Scientist: What stands out at this site on the Bacillota 50S ribosomal protein L7ae?

Colleague: A phenylalanine on a helix, with a tyrosine beside it and lysines and an asparagine nearby. All the structures and binding effects we discuss are computed, not measured.

Scientist: The target sequence is: MNKEVQLLQLAIKAGKTVSGDRLIPAIQSQTVCLVLMNRTCGNNRKKKLRNKCAFYQIPLIEWDASLFDQISWKVINAYGITDDSFAQAFMKERTGDVDGI

The starting minibinder is: SEEKEKKQAEAILSLMERFANAPSPVAGIFKLARERAKNAGMSAEQTIENLEDMVENDPAVAAMAKEQGVSLKDFKKEFRAGIKELKKELKKLQ

Co-folded model of the target and the binder:
Amino acid sequence: MNKEVQLLQLAIKAGKTVSGDRLIPAIQSQTVCLVLMNRTCGNNRKKKLRNKCAFYQIPLIEWDASLFDQISWKVINAYGITDDSFAQAFMKERTGDVDGI
Amino acid sequence: SEEKEKKQAEAILSLMERFANAPSPVAGIFKLARERAKNAGMSAEQTIENLEDMVENDPAVAAMAKEQGVSLKDFKKEFRAGIKELKKELKKLQ
């Protein structure tokens, strides 16, 4: 199983994610540490989410729809990770930094 | 052009800095928003779009109104007036 998928599944189980209509309010409230955006999200929604994440200084990672499909049978536009430890683990796995060799 | 867009963004940030230094209950929210827009490297249009969204949806607005001892309604009115001045300035530069 993909490590990023495992991390998101654990964050969801731990109640450390936000999605849907609550995502942007959570970004504005500074409770989101990382956003994972679905690549199939509409262009206008992508622009809005990129703009909000940049303004509120929230890292944004674009994921393939196939990875989101492993999490949910419904199409999900994005998840916000609300826990810094999960967010840092995600970013470490994504970038493969010196600690992730 | 990229240079024109950069000049417009800097002009908007400069006017926001003047608002941030004014003796006004909304000075703090303009200081916060300027810092966010500058750090994100936003265009003038993106900056104004975020300010318009802040006035309606950002919980920092209500918190700062309370801190300043003014009603949320009056705080938003003055915040919107500042946003209007930024829009006028951008229009002159276009």
């Amino acid at each position: 199983m993909n490590k990023e998928v495992q991390l998101l599944q654990l964050a969801i189980k731990a109640g450390k994610t936000v999605s849907g209509d609550r995502l942007i309010p959570a970004i504005q409230s500074q409770t989101v540490c990382l956003v994972l955006m679905n690549r199939t999200c509409g262009n206008n929604r992508k622009k809005k989410l990129r703009n909000k994440c940049a303004f509120y200084q929230i890292p944004l990672i674009e994921w393939d729809a196939s990875l989101f499909d492993q999490i949910s049978w419904k199409v999900i536009n994005a998840y916000g990770i609300t826990d810094d430890s999960f967010a840092q683990a995600f970013m470490k796995e994504r970038t493969g930094d010196v600690d992730g060799i | 052009s990229e240079e024109k867009e950069k000049k417009q963004a800097e002009a908007i940030l400069s006017l926001m800095e003047r608002f941030a230094n004014a003796p006004s209950p909304v000075a703090g929210i303009f200081k916060l928003a300027r810092e966010r827009a500058k750090n994100a490297g936003m265009s003038a249009e993106q900056t104004i779009e975020n300010l318009e969204d802040m006035v309606e949806n950002d919980p920092a607005v209500a918190a700062m109104a309370k801190e300043q001892g003014v009603s949320l309604k009056d705080f938003k009115k003055e915040f919107r007036a500042g946003i209007k001045e930024l829009k006028k300035e951008l229009k002159k530069l276009q």

The first mutant carries N39F, M42N and N57G. Binder M42, in a loop, rests against target N51, A54 and F55, while N39 and N57 only graze target Q57 and Q28, respectively. What happens?

Colleague: It ranks better and becomes the template. F39 packs against target Q57, and N42 hydrogen-bonds to N51. Binder Q46 also meets N51, and D53 gains a salt bridge to K48. D53 now bonds to Q28 through backbone, while P59 loses that residue and G57 still grazes it. The added polar pairing may help, but no single mutation can take the credit.

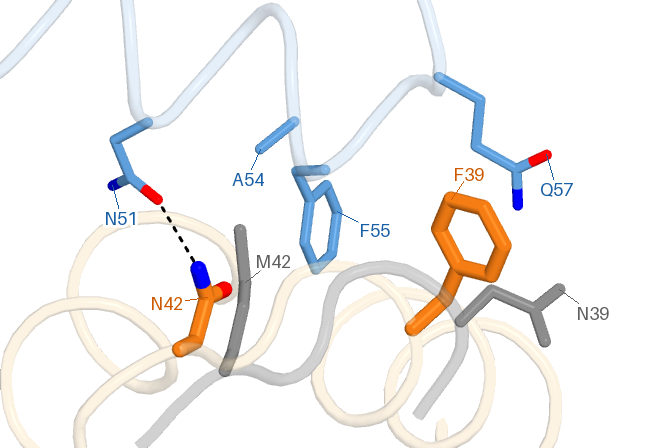
M42N and N39F near target N51, A54, F55 and Q57, with old side chains gray, new ones orange and target residues blue. The close-ups each come from a single predicted structure, whose polar contacts are dashed; the text counts only contacts that most of the models share.

Scientist: What about A37I, Q46K, N50T and D53S? Binder A37 brushes target F55, and Q46 touches N51. N50 hydrogen-bonds to N51 and K52 and leans on F55, while D53 engages Q28, K48 and K52.

Colleague: Predicted binding is far weaker, and no reliable pose emerges, so there are no new contacts to read. Removing an acid and adding a lysine plausibly suits this positive patch poorly.

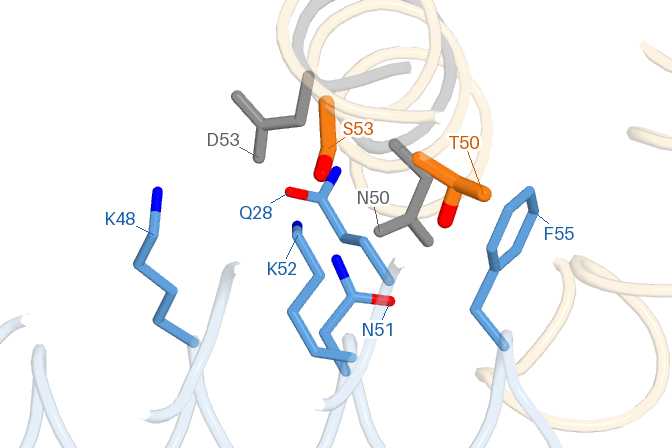
D53S and N50T overlaid on the template's pose, with target Q28, K48, N51, K52 and F55.

Scientist: And R36Y, N50S, D53A and G57H? Binder R36 lies against target F55 and Y56, N50 and D53 share K52, and G57 skims Q28.

Colleague: That ranks far worse, with its placement uncertain. Alanine cannot form salt bridges, and serine may be too short to replace asparagine's hydrogen bonds.

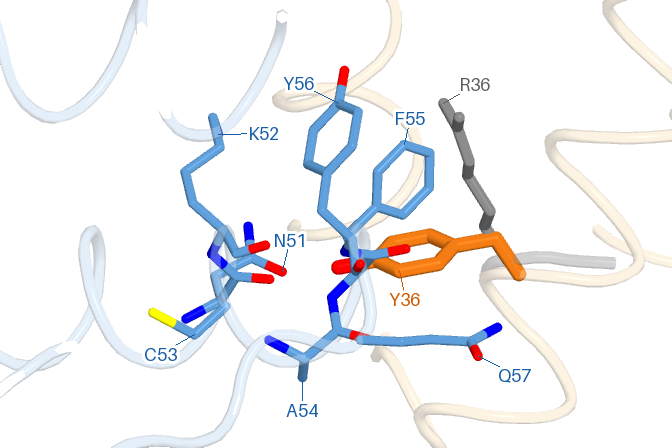
R36Y overlaid on the template's pose, beside target N51 through Q57.

Scientist: Take N42L, Q46I, V55L and G57N. Binder N42 and Q46 both meet target N51, V55 has no stable contact, and G57 sits by Q28.

Colleague: These are predicted to destabilize the complex greatly. The pose is unresolved, but two greasy side chains may leave N51 short of polar partners.

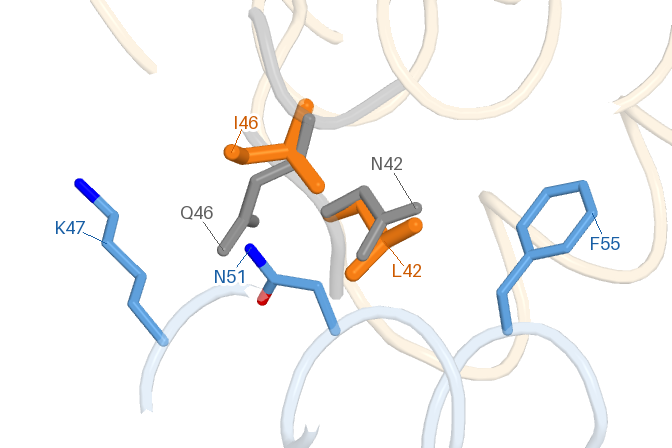
N42L and Q46I with target K47, N51 and F55.

Scientist: How about Q8I, R18E, F39M and S43T? Of these binder residues, only F39 has a steady contact, with target Q57.

Colleague: The predicted effect is positive, and this becomes the template. M39 still packs against Q57, and the other three stay off the target. The contacts don't explain the gain, though R18E's added negative charge could suit a lysine-rich partner.

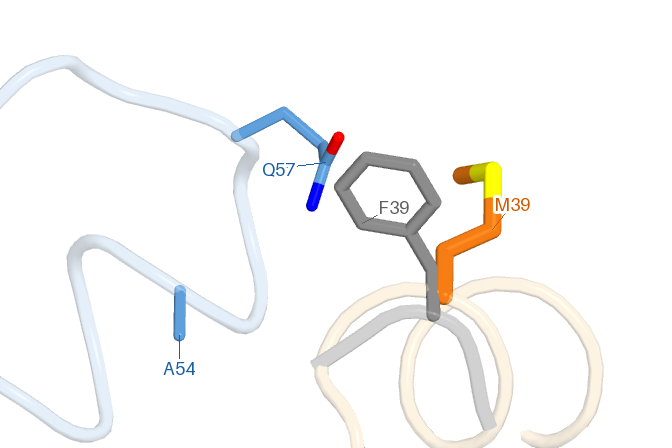
F39M with target A54 and Q57.

Scientist: Then M39N, Q46D, N50V and D58N? Binder M39 touches target Q57, Q46 has a backbone hydrogen bond to N51, N50 bonds to N51 and K52, and D58 bonds to and rests on Y56.

Colleague: The mutant ranks far worse and finds no convincing pose. Valine's side chain cannot hydrogen-bond, so N50V is one suspect.

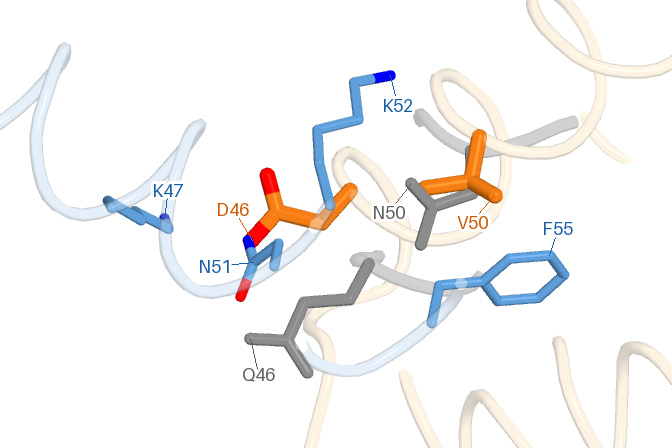
N50V and Q46D with target K47, N51, K52 and F55.

Scientist: What of A33V, M39K and D58F? Binder A33 grazes target F55, M39 meets Q57, and D58 pairs with Y56.

Colleague: They are predicted to weaken binding sharply. The geometry is uncertain, but phenylalanine cannot accept the tyrosine's hydrogen bond as aspartate does.

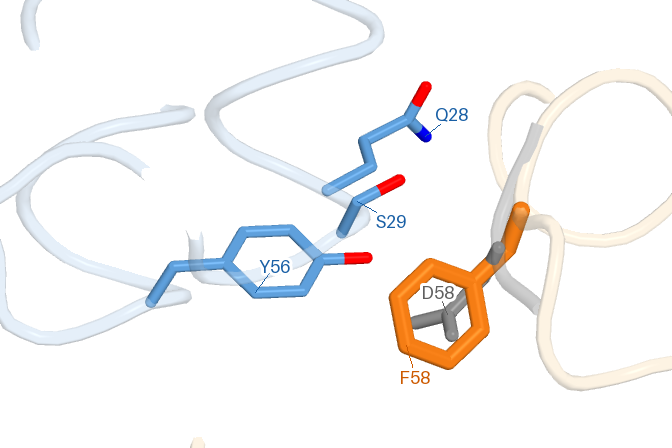
D58F overlaid on the template's pose, with target Q28, S29 and Y56.

Scientist: Consider M39Q, E49S and G57E. Binder E49 forms a salt bridge with target K48, while M39 lies on Q57 and G57 brushes Q28.

Colleague: The predicted effect is strongly negative, with no dependable pose. Losing the salt bridge may matter, and an acid added elsewhere evidently doesn't rescue this combination.

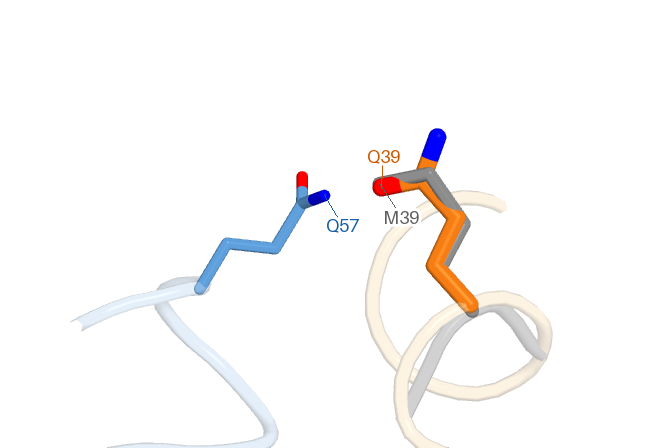
M39Q beside target Q57.

Scientist: And A40R, D53E, M54A and P59A? Binder A40 sits against target A54, D53 bridges K48 and K52, M54 covers F55, and P59 touches S29.

Colleague: Predicted binding is much weaker, and the placement is unclear. Glutamate keeps the charge but lengthens the reach. Arginine may also crowd target A54, while alanine offers F55 less cover.

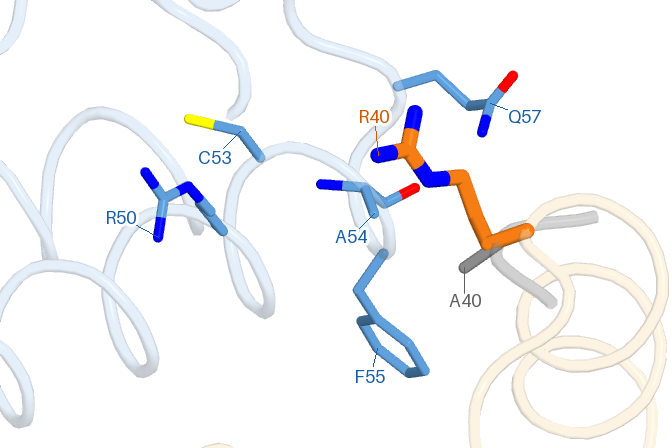
A40R overlaid on the template's pose, with target R50, C53, A54, F55 and Q57.

Scientist: Suppose we combine A37E, M39F, D53A and P59A. Binder A37 borders target F55, M39 touches Q57, D53 holds both lysines, and P59 meets S29.

Colleague: It ranks far worse, without a trustworthy pose. F39 was tolerated in the earlier template, so suspicion falls on the others, especially the removal of D53's salt bridges.

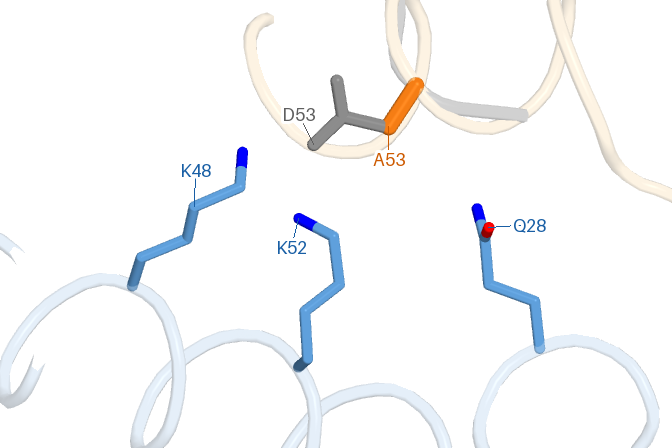
D53A overlaid on the template's pose, with target Q28, K48 and K52.

Scientist: What about Q46D, E49D, M54E and D58N? Those binder residues contact target N51, K48, F55 and Y56, respectively.

Colleague: The set is predicted to destabilize the complex severely. No pose is well defined, but M54E would press a charge against an aromatic face, and the shorter D49 might miss K48.

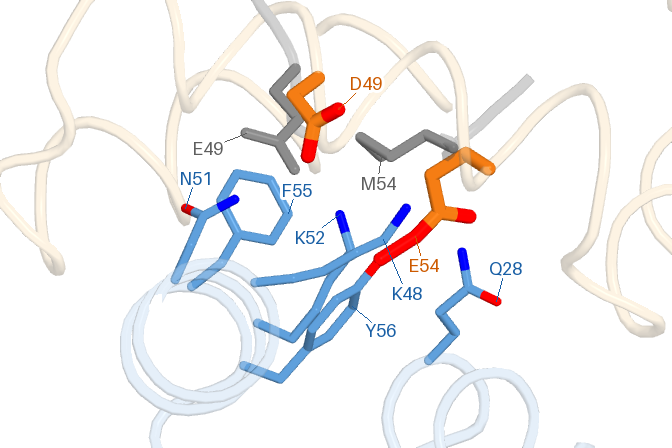
M54E and E49D with target Q28, K48, N51, K52, F55 and Y56.

Scientist: And R36L, N42S, N50I and G57Q? Binder R36 spans target F55 and Y56, N42 and N50 bond to N51, and G57 skims Q28.

Colleague: Predicted binding falls steeply, leaving the pose in doubt. Two of N51's partners change together, and leucine may lack arginine's reach across both rings.

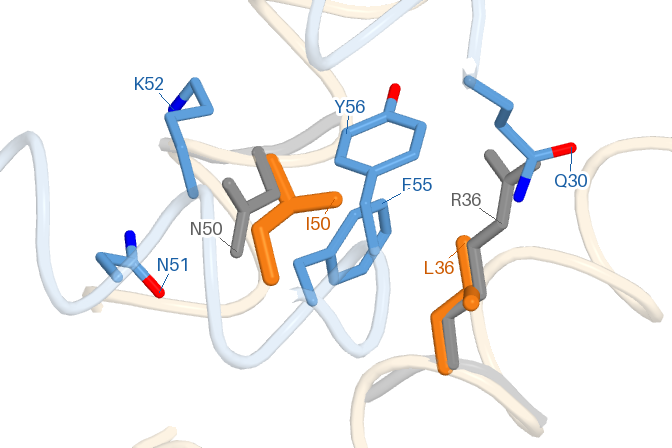
N50I and R36L overlaid on the template's pose, with target Q30, N51, K52, F55 and Y56.

Scientist: Take A37F, N50S and P59L. Binder A37 and N50 flank target F55, N50 also bonds to N51 and K52, and P59 rests on S29.

Colleague: This mutant ranks far worse, with no credible pose. A second ring might crowd F55, and serine again shortens a well-connected side chain.

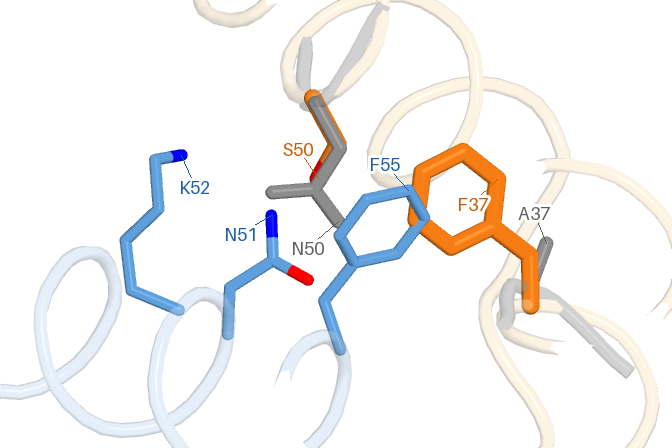
N50S and A37F overlaid on the template's pose, with target N51, K52 and F55.

Scientist: How about A33E, R36I, N50Q and D53Q? Binder A33, R36 and N50 border target F55, and N50 and D53 both engage K52.

Colleague: The predicted effect is heavily negative, and the arrangement is uncertain. Glutamine can still hydrogen-bond, so length and charge may matter beyond polarity, though the mutations at 33 and 36 could equally be responsible.

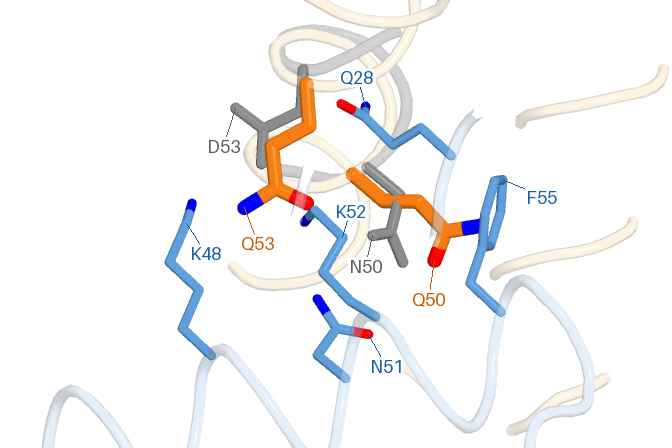
N50Q and D53Q overlaid on the template's pose, with target Q28, K48, N51, K52 and F55.

Scientist: Then Q46L, D53N and D58A? Binder Q46 meets target N51, D53 pairs with K48 and K52, and D58 bonds to Y56.

Colleague: They are predicted to weaken binding greatly, and no pose is reliable. Asparagine keeps aspartate's shape without its charge, and alanine gives Y56 no side-chain acceptor. Both losses could contribute.

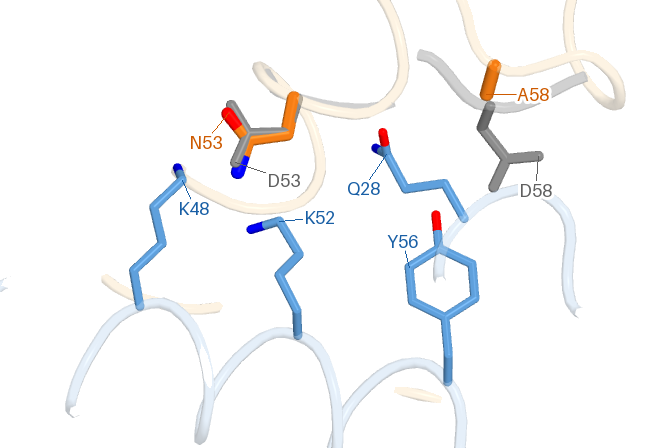
D53N and D58A overlaid on the template's pose, with target Q28, K48, K52 and Y56.

Scientist: And A33M, D53S and M54H? Binder A33 grazes target F55, M54 packs against it, and D53 engages Q28 and the two lysines.

Colleague: It ranks far worse, again without a settled pose. The mutations probably disturb both the charge pairing and the fit around F55.

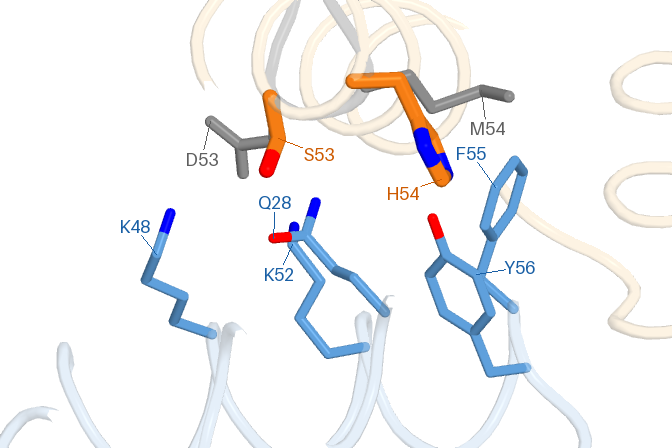
D53S and M54H overlaid on the template's pose, with target Q28, K48, K52, F55 and Y56.

Scientist: Which design is best overall?

Colleague: The fifth mutant, carrying Q8I, R18E, N39M, M42N, S43T and N57G relative to the start. It ranks far better than the starting design, and its interface is confidently predicted.

Its sequence is: SEEKEKKIAEAILSLMEEFANAPSPVAGIFKLARERAKMAGNTAEQTIENLEDMVEGDPAVAAMAKEQGVSLKDFKKEFRAGIKELKKELKKLQ

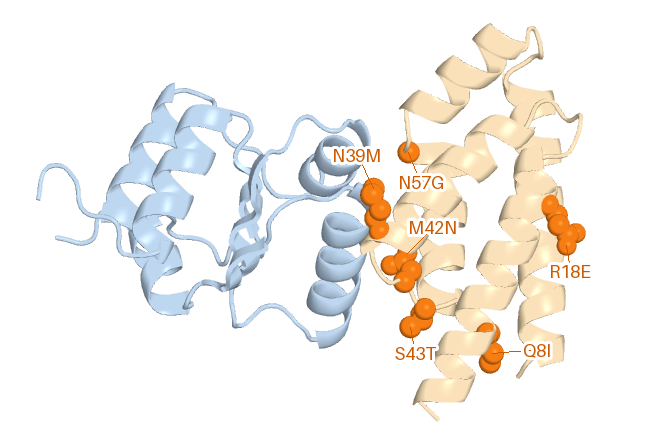
The final complex, with the target pale blue, the binder pale orange and side chains that differ from the start as orange spheres.

Scientist: So what does this target want from a binder?

Colleague: The predictions favor long, packable side chains, binder R36 and M54, around target F55, with small alanines at 33, 37 and 40 nearby. They favor amides at binder 42, 46 and 50 facing target N51, with N50 also reaching K52. Acids at binder 49 and 53 pair with the target lysines, and D58 accepts a hydrogen bond from Y56. At the edges, methionine or phenylalanine at binder 39 packs against target Q57, and P59 against S29.

Avoid stripping those acids, making the amides greasy, or putting bulk or charge where the binder closes around F55. Every mutant that alters binder N50 or D53 ranks far worse, but each carries other mutations too, so the importance of any one position remains an inference.